# Substitutions in a minibinder against a Paenibacillaceae methyltransferase domain protein

The target is a methyltransferase type 11 domain-containing protein from Paenibacillaceae.

Target sequence: MSTNGIYDKQAEAYEAMVSKQPDLSGIIHGIRPYEGLNVLDLGAGSGRLSMVLARDAKSLICTDISEPMLNILDDKLSEVYDSRNWTTVVADHRSLPVDSSSVDLIVSGWSISYLADSSHEQWSDNLGLVMAELQRVLRPGGTILILETMGTGTETPNPPDFLTGYYAQLEHRYGFSHQWIRTDYVFDTVEEALQHTGFFFGEELTDKIQAKQWSTVPECAGIWWKHV

Starting binder sequence: MRRERLRRFLRGLNEEDAEFVVSMVAEAVEYSRRKGRREATEDDALDLAFYFLRQQPRFEAEEPADPDEVIDRVLAVLRR

Every structure and change in binding described here is computed, not measured.

## The binder's helices

Round 1 makes R8E/D47I in the starting binder, the initial working design, and predicted binding is weaker. Binder R8, in helix 1, hydrogen-bonds to target H120, while binder D47, in helix 3, rests against target I65 and S66. One substitution reverses a charge and the other removes one. The variant cannot be placed reliably on the target, so their separate effects are unknown, and neither is kept.

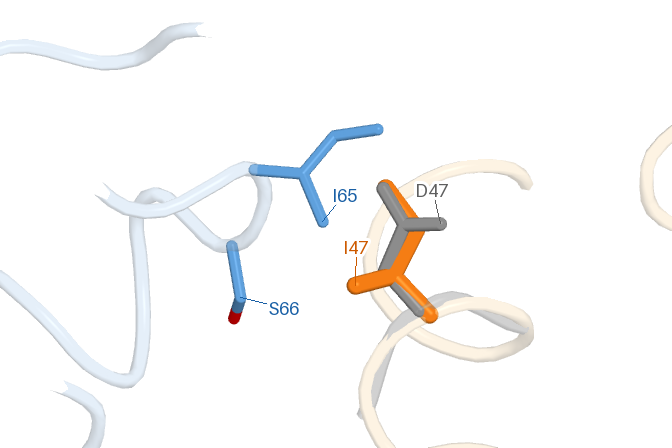
D47I beside target I65 and S66, with the old side chain in gray, the new one in orange and target residues in blue. Dashes in these pictures mark polar contacts in a single prediction; only those that persist from model to model count as bonds in the text.

In round 2, Y51D/L53V is computed to be unfavorable and is set aside. In helix 3, binder Y51 lies against target G45 and M69 and hydrogen-bonds to target S46. Binder L53 bonds to target Y114 through its backbone, which valine could also do. Trading a long aromatic side chain for a short acid is the likelier cost, though the modelled complex is too uncertain to confirm it.

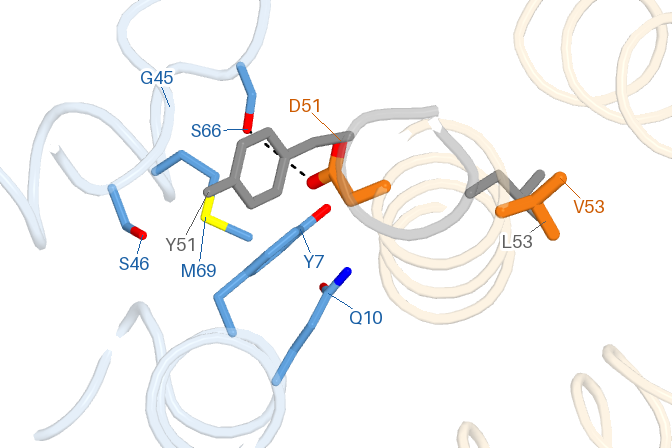
Y51D/L53V with target Y7, Q10, G45, S46, S66 and M69.

Round 3 tries F20T/D44M, which comes out behind in the prediction. Binder F20, in helix 2, sits among the target's aromatic Y14, F199 and F200, and binder D44, in helix 3, touches target P68. Threonine is probably too small and polar to replace the ring, but with paired substitutions and no dependable pose, the loss cannot be assigned to it alone.

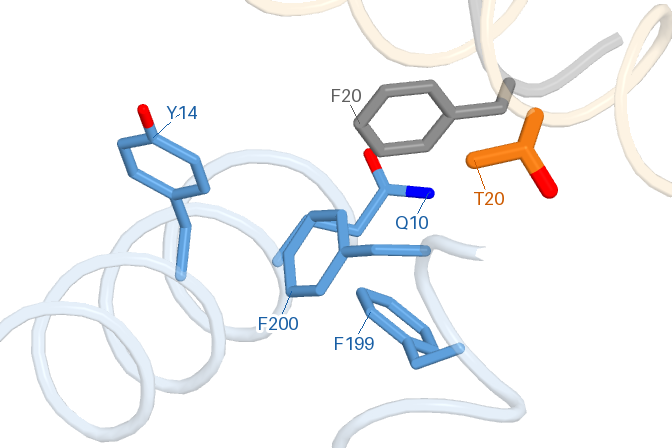
F20T with target Q10, Y14, F199 and F200.

A28S/D47A, in round 4, is predicted to impair binding. Binder A28, in helix 2, only grazes target I72, and serine would put a hydroxyl by that nonpolar side chain. Alanine trims binder D47, which meets target I65 and S66. Either could matter, and the variant's placement is unresolved. The working design stays as it is.

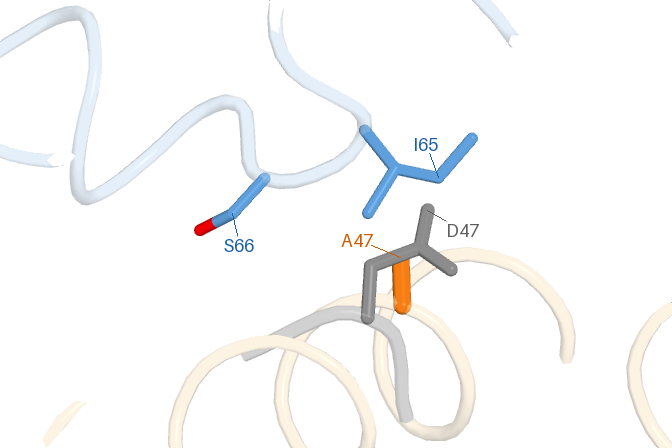
D47A next to target I65 and S66.

Predicted binding is weaker with R37E/R54K in round 5. Binder R37, in a loop, touches target N71 and forms a salt bridge with target D75, which glutamate would be expected to repel. Binder R54, in helix 3, pairs with target D64, hydrogen-bonds to target S111 and the G43 backbone, and lies against target Y114. Lysine keeps the charge but lacks arginine's broad array of hydrogen-bond donors. Both explanations are inferences, since no reliable complex emerges.

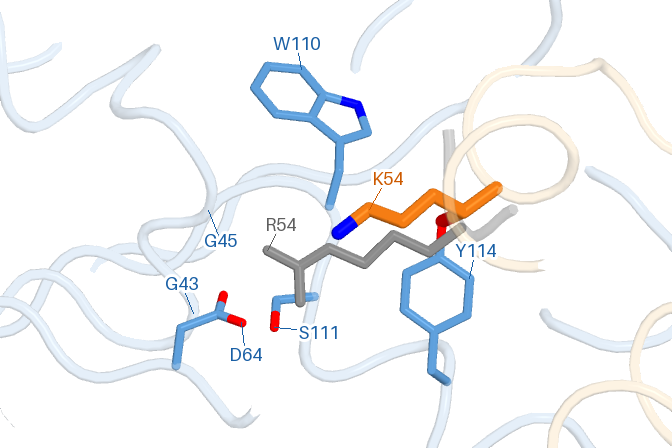
R54K among target G43, G45, D64, W110, S111 and Y114.

Round 6 introduces F20M/E27H, and the pair is computed to be unfavorable. Methionine keeps binder position 20 hydrophobic but gives up the ring that meets target Y14, F199 and F200. Histidine replaces binder E27, further along helix 2 against target A11. The new contacts are uncertain. Together with round 3, this suggests a preference for an aromatic residue at position 20, although neither round isolates it.

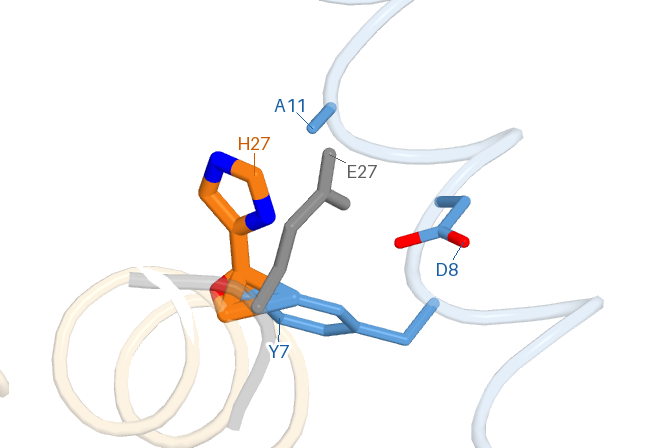
E27H near target Y7, D8 and A11.

## The binder's C-terminus, helix 3 and loops

In round 7, R80F leaves predicted binding essentially unchanged. Neither arginine nor phenylalanine makes a lasting target contact from the binder's C-terminus, which plausibly explains the indifference. Elsewhere, binder Y31 gains packing against target D75 and binder D47 loses touch with target I65. The substitution is not carried forward.

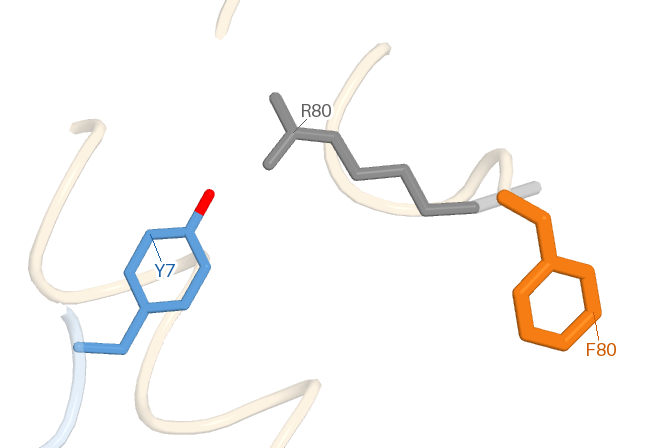
R80F shown with target Y7.

L48R comes out behind in the prediction for round 8. Binder L48, in helix 3, covers target P68 and M69, a nonpolar surface with little to offer a long, charged side chain. That mismatch is a likely reason the variant has no well-defined pose, and here the loss belongs to a single substitution.

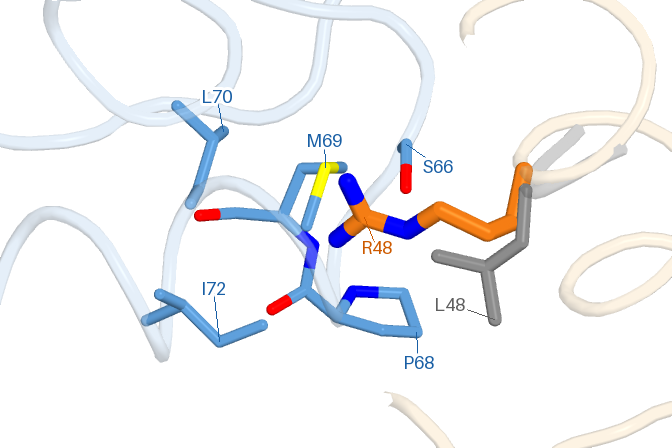
L48R, laid onto the earlier design's pose, with target S66, P68, M69, L70 and I72.

Round 9 makes R38G/R58W, which is predicted to impair binding. Both positions are in binder loops, where R38 forms a salt bridge with target E67 and R58 leans on target F162. Glycine cannot make the bridge and tends to loosen a loop, while tryptophan replaces a flexible cation with a rigid ring system. The prediction does not settle where this variant sits, and the starting sequence remains the working design.

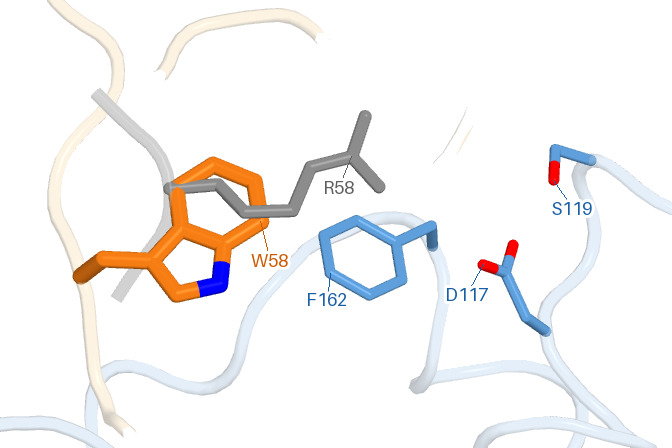
R58W with target D117, S119 and F162.

## Around target D117 and F199

With G12R/D17Q in round 10, predicted binding is much stronger. Binder G12, in helix 1, has no stable target contact, whereas arginine reaches far enough to form a salt bridge with target D117 and lie against target F162. In helix 2, binder D17 only brushes target F199, and the longer, neutral glutamine settles against that ring.

Other contacts appear too: binder R8 packs against target S119, binder P57 meets target F200, and binder R58 hydrogen-bonds to target S113. Adding a complementary charge and removing an acid from an aromatic surface could both help, so the credit stays with the pair. Both substitutions enter the working design.

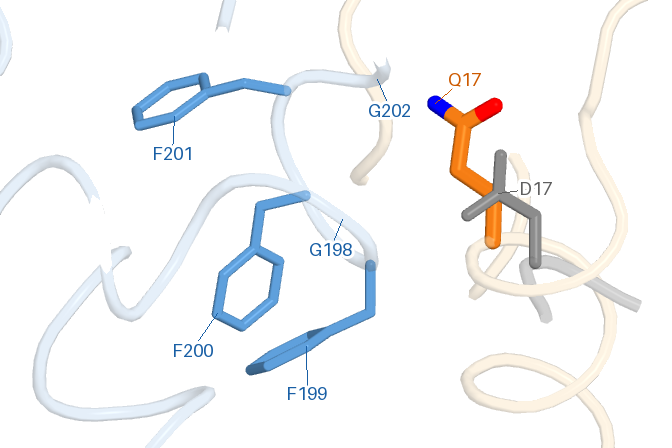
D17Q beside target G198, F199, F200, F201 and G202.

## Along target E67 to M69

Round 11 tests R38K/D44S, computed to be strongly unfavorable against the updated working design. Binder R38 pairs with target E67, and binder D44 touches target P68 while lying near that same acid. Keeping the positive charge and removing a repulsion looks harmless, yet the variant has no trustworthy pose. Arginine's geometry or aspartate's ability to stabilize the start of a helix may matter, but the contacts do not explain so large a loss.

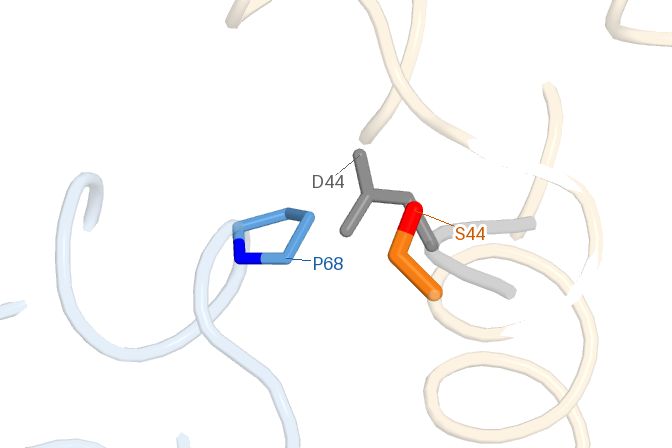
D44S next to target P68.

In round 12, L48V comes out about level in the prediction. Valine is shorter than leucine but still reaches target P68 and M69, so the nonpolar contact survives. Binder F52 gains a contact with target Y14, while binder R8 lets go of target S119 and binder R54 loses its hydrogen bond to target S111. These shifts may offset each other. The working design keeps leucine.

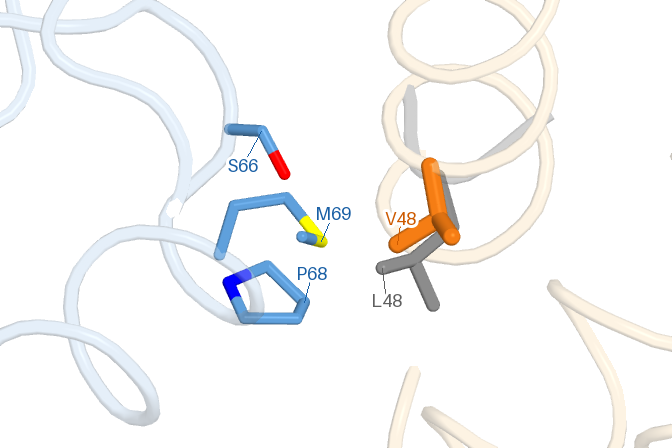
L48V with target S66, P68 and M69.

D44P/A61R, in round 13, is predicted to impair binding severely. Binder A61 is a loop residue with no persistent target contact, and binder D44 lies against target P68. Proline restricts the backbone and could disturb helix 3, although the complex is too poorly defined to show this, and the new arginine may contribute. Methionine, serine and proline at position 44 have all fared worse, each alongside another substitution.

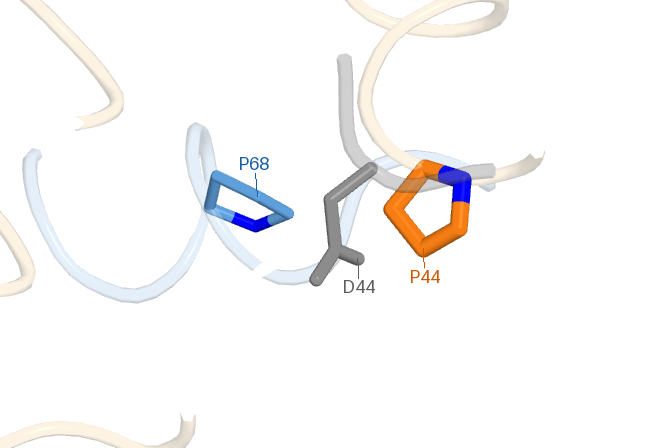
D44P beside target P68.

Round 14 makes E27S/L48F, and predicted binding is far weaker. In the working design, binder E27 rests against target I6 and Y7, whereas the shorter serine only skims target Y7 and A11. Phenylalanine at binder position 48 still meets target P68 and M69. Further off, binder R8 loses its hydrogen bond to the target S119 backbone, and binder P57 leaves target F200. Lost packing at position 27, a bulky ring nudging the binder at position 48, or both could be responsible. Neither is kept.

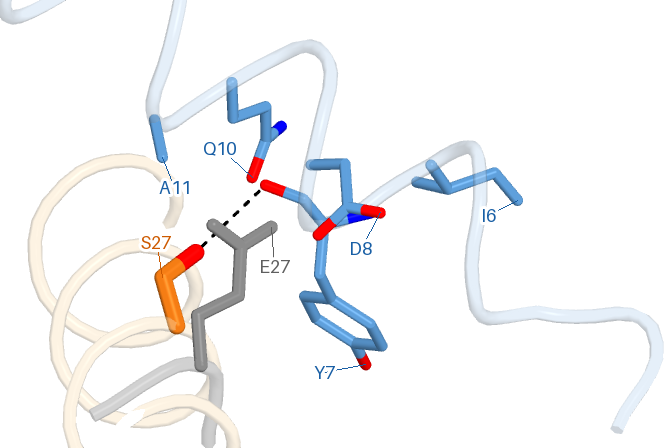
E27S with target I6, Y7, D8, Q10 and A11.

## Target H120 and the helix from P68 to D75

In round 15, R5E/A28V is computed to be favorable. Binder R5, in helix 1, makes only glancing contact with target I65 in the working design, and glutamate lies against target H120 instead. Binder A28 has no consistent partner, but valine reaches target P68, M69 and I72, plausibly filling a nonpolar gap.

Binder F9 also gains packing with target H120, and binder E16 hydrogen-bonds to the target F199 backbone. Binder R8 gives up its bond to target S119 and its packing with target H120. The contributions of the substitutions cannot be separated, and both join the working design.

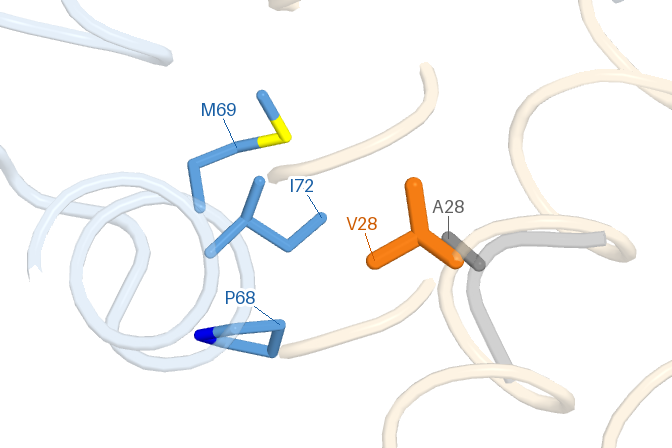
A28V with target P68, M69 and I72.

F9L/R37Y makes little difference to predicted binding in round 16. Binder F9, in helix 1, contacts target Y114, D117 and H120, while leucine scarcely reaches target D117 and S119. Tyrosine at binder position 37 stays against target N71 and replaces the salt bridge to target D75 with packing and a hydrogen bond. Binder R38 gains packing with target E67, and binder Y51 loses a hydrogen bond to target S46. The substitutions may each be tolerated or may cancel out, and the working design is unchanged.

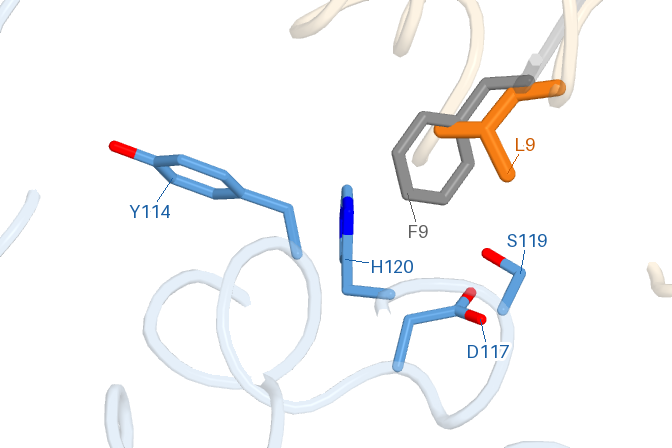
F9L among target Y114, D117, S119 and H120.

Round 17 returns to L48V, which now comes out ahead in the prediction and is kept. Like leucine, valine contacts target P68 and M69. At target H120, binder E5 exchanges packing for a hydrogen bond, binder R8 regains contact and binder F9 loses it. Binder F20 leaves target F200, and binder D44 comes close to the like-charged target E67.

These mixed shifts do not clearly explain the gain. The working design differs from that of round 12 only by R5E/A28V, so one possibility is that the smaller residue fits better once binder V28 shares the same patch. A substitution that is neutral in one background can be worth testing in another.

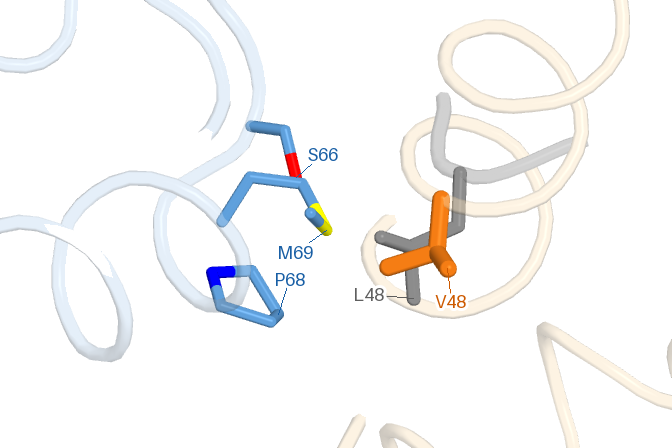
L48V beside target S66, P68 and M69.

## The whole interface

The best design overall carries R5E/G12R/D17Q/A28V/L48V. Its interface is modelled with confidence, and its predicted binding is much stronger than that of the start.

Final binder sequence: MRREELRRFLRRLNEEQAEFVVSMVAEVVEYSRRKGRREATEDDALDVAFYFLRQQPRFEAEEPADPDEVIDRVLAVLRR

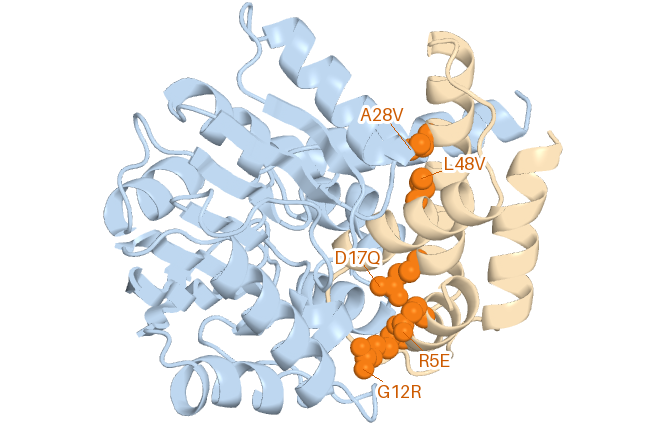
The final complex, with the target in pale blue, the binder in pale orange and side chains that differ from the start as orange spheres.

The predictions favor compact hydrophobic side chains over target P68, M69 and I72, supplied by valines at binder positions 28 and 48. They also favor arginines facing the target's acids: binder R12 and R58 at target D117, binder R54 at target D64, and binder R38 at target E67. Target D75 appears to accept either arginine or a hydrogen-bonding tyrosine at binder position 37. The target's aromatic surface around Y14, F199 and F200 is served by a ring at binder position 20 and a neutral glutamine at 17. Binder Y51 combines packing against target M69 with a hydrogen bond to target S46, and binder E5 offers target H120 a polar partner.

The predictions argue against arginine at binder position 48. Less firmly, because the evidence comes from paired substitutions, they disfavor a large ring there, loss of the rings at 20 and 51, an acid at 37, and the replacements tried for binder R8, E27, R38, D44, D47, R54 and R58, even where lysine preserves an arginine's charge.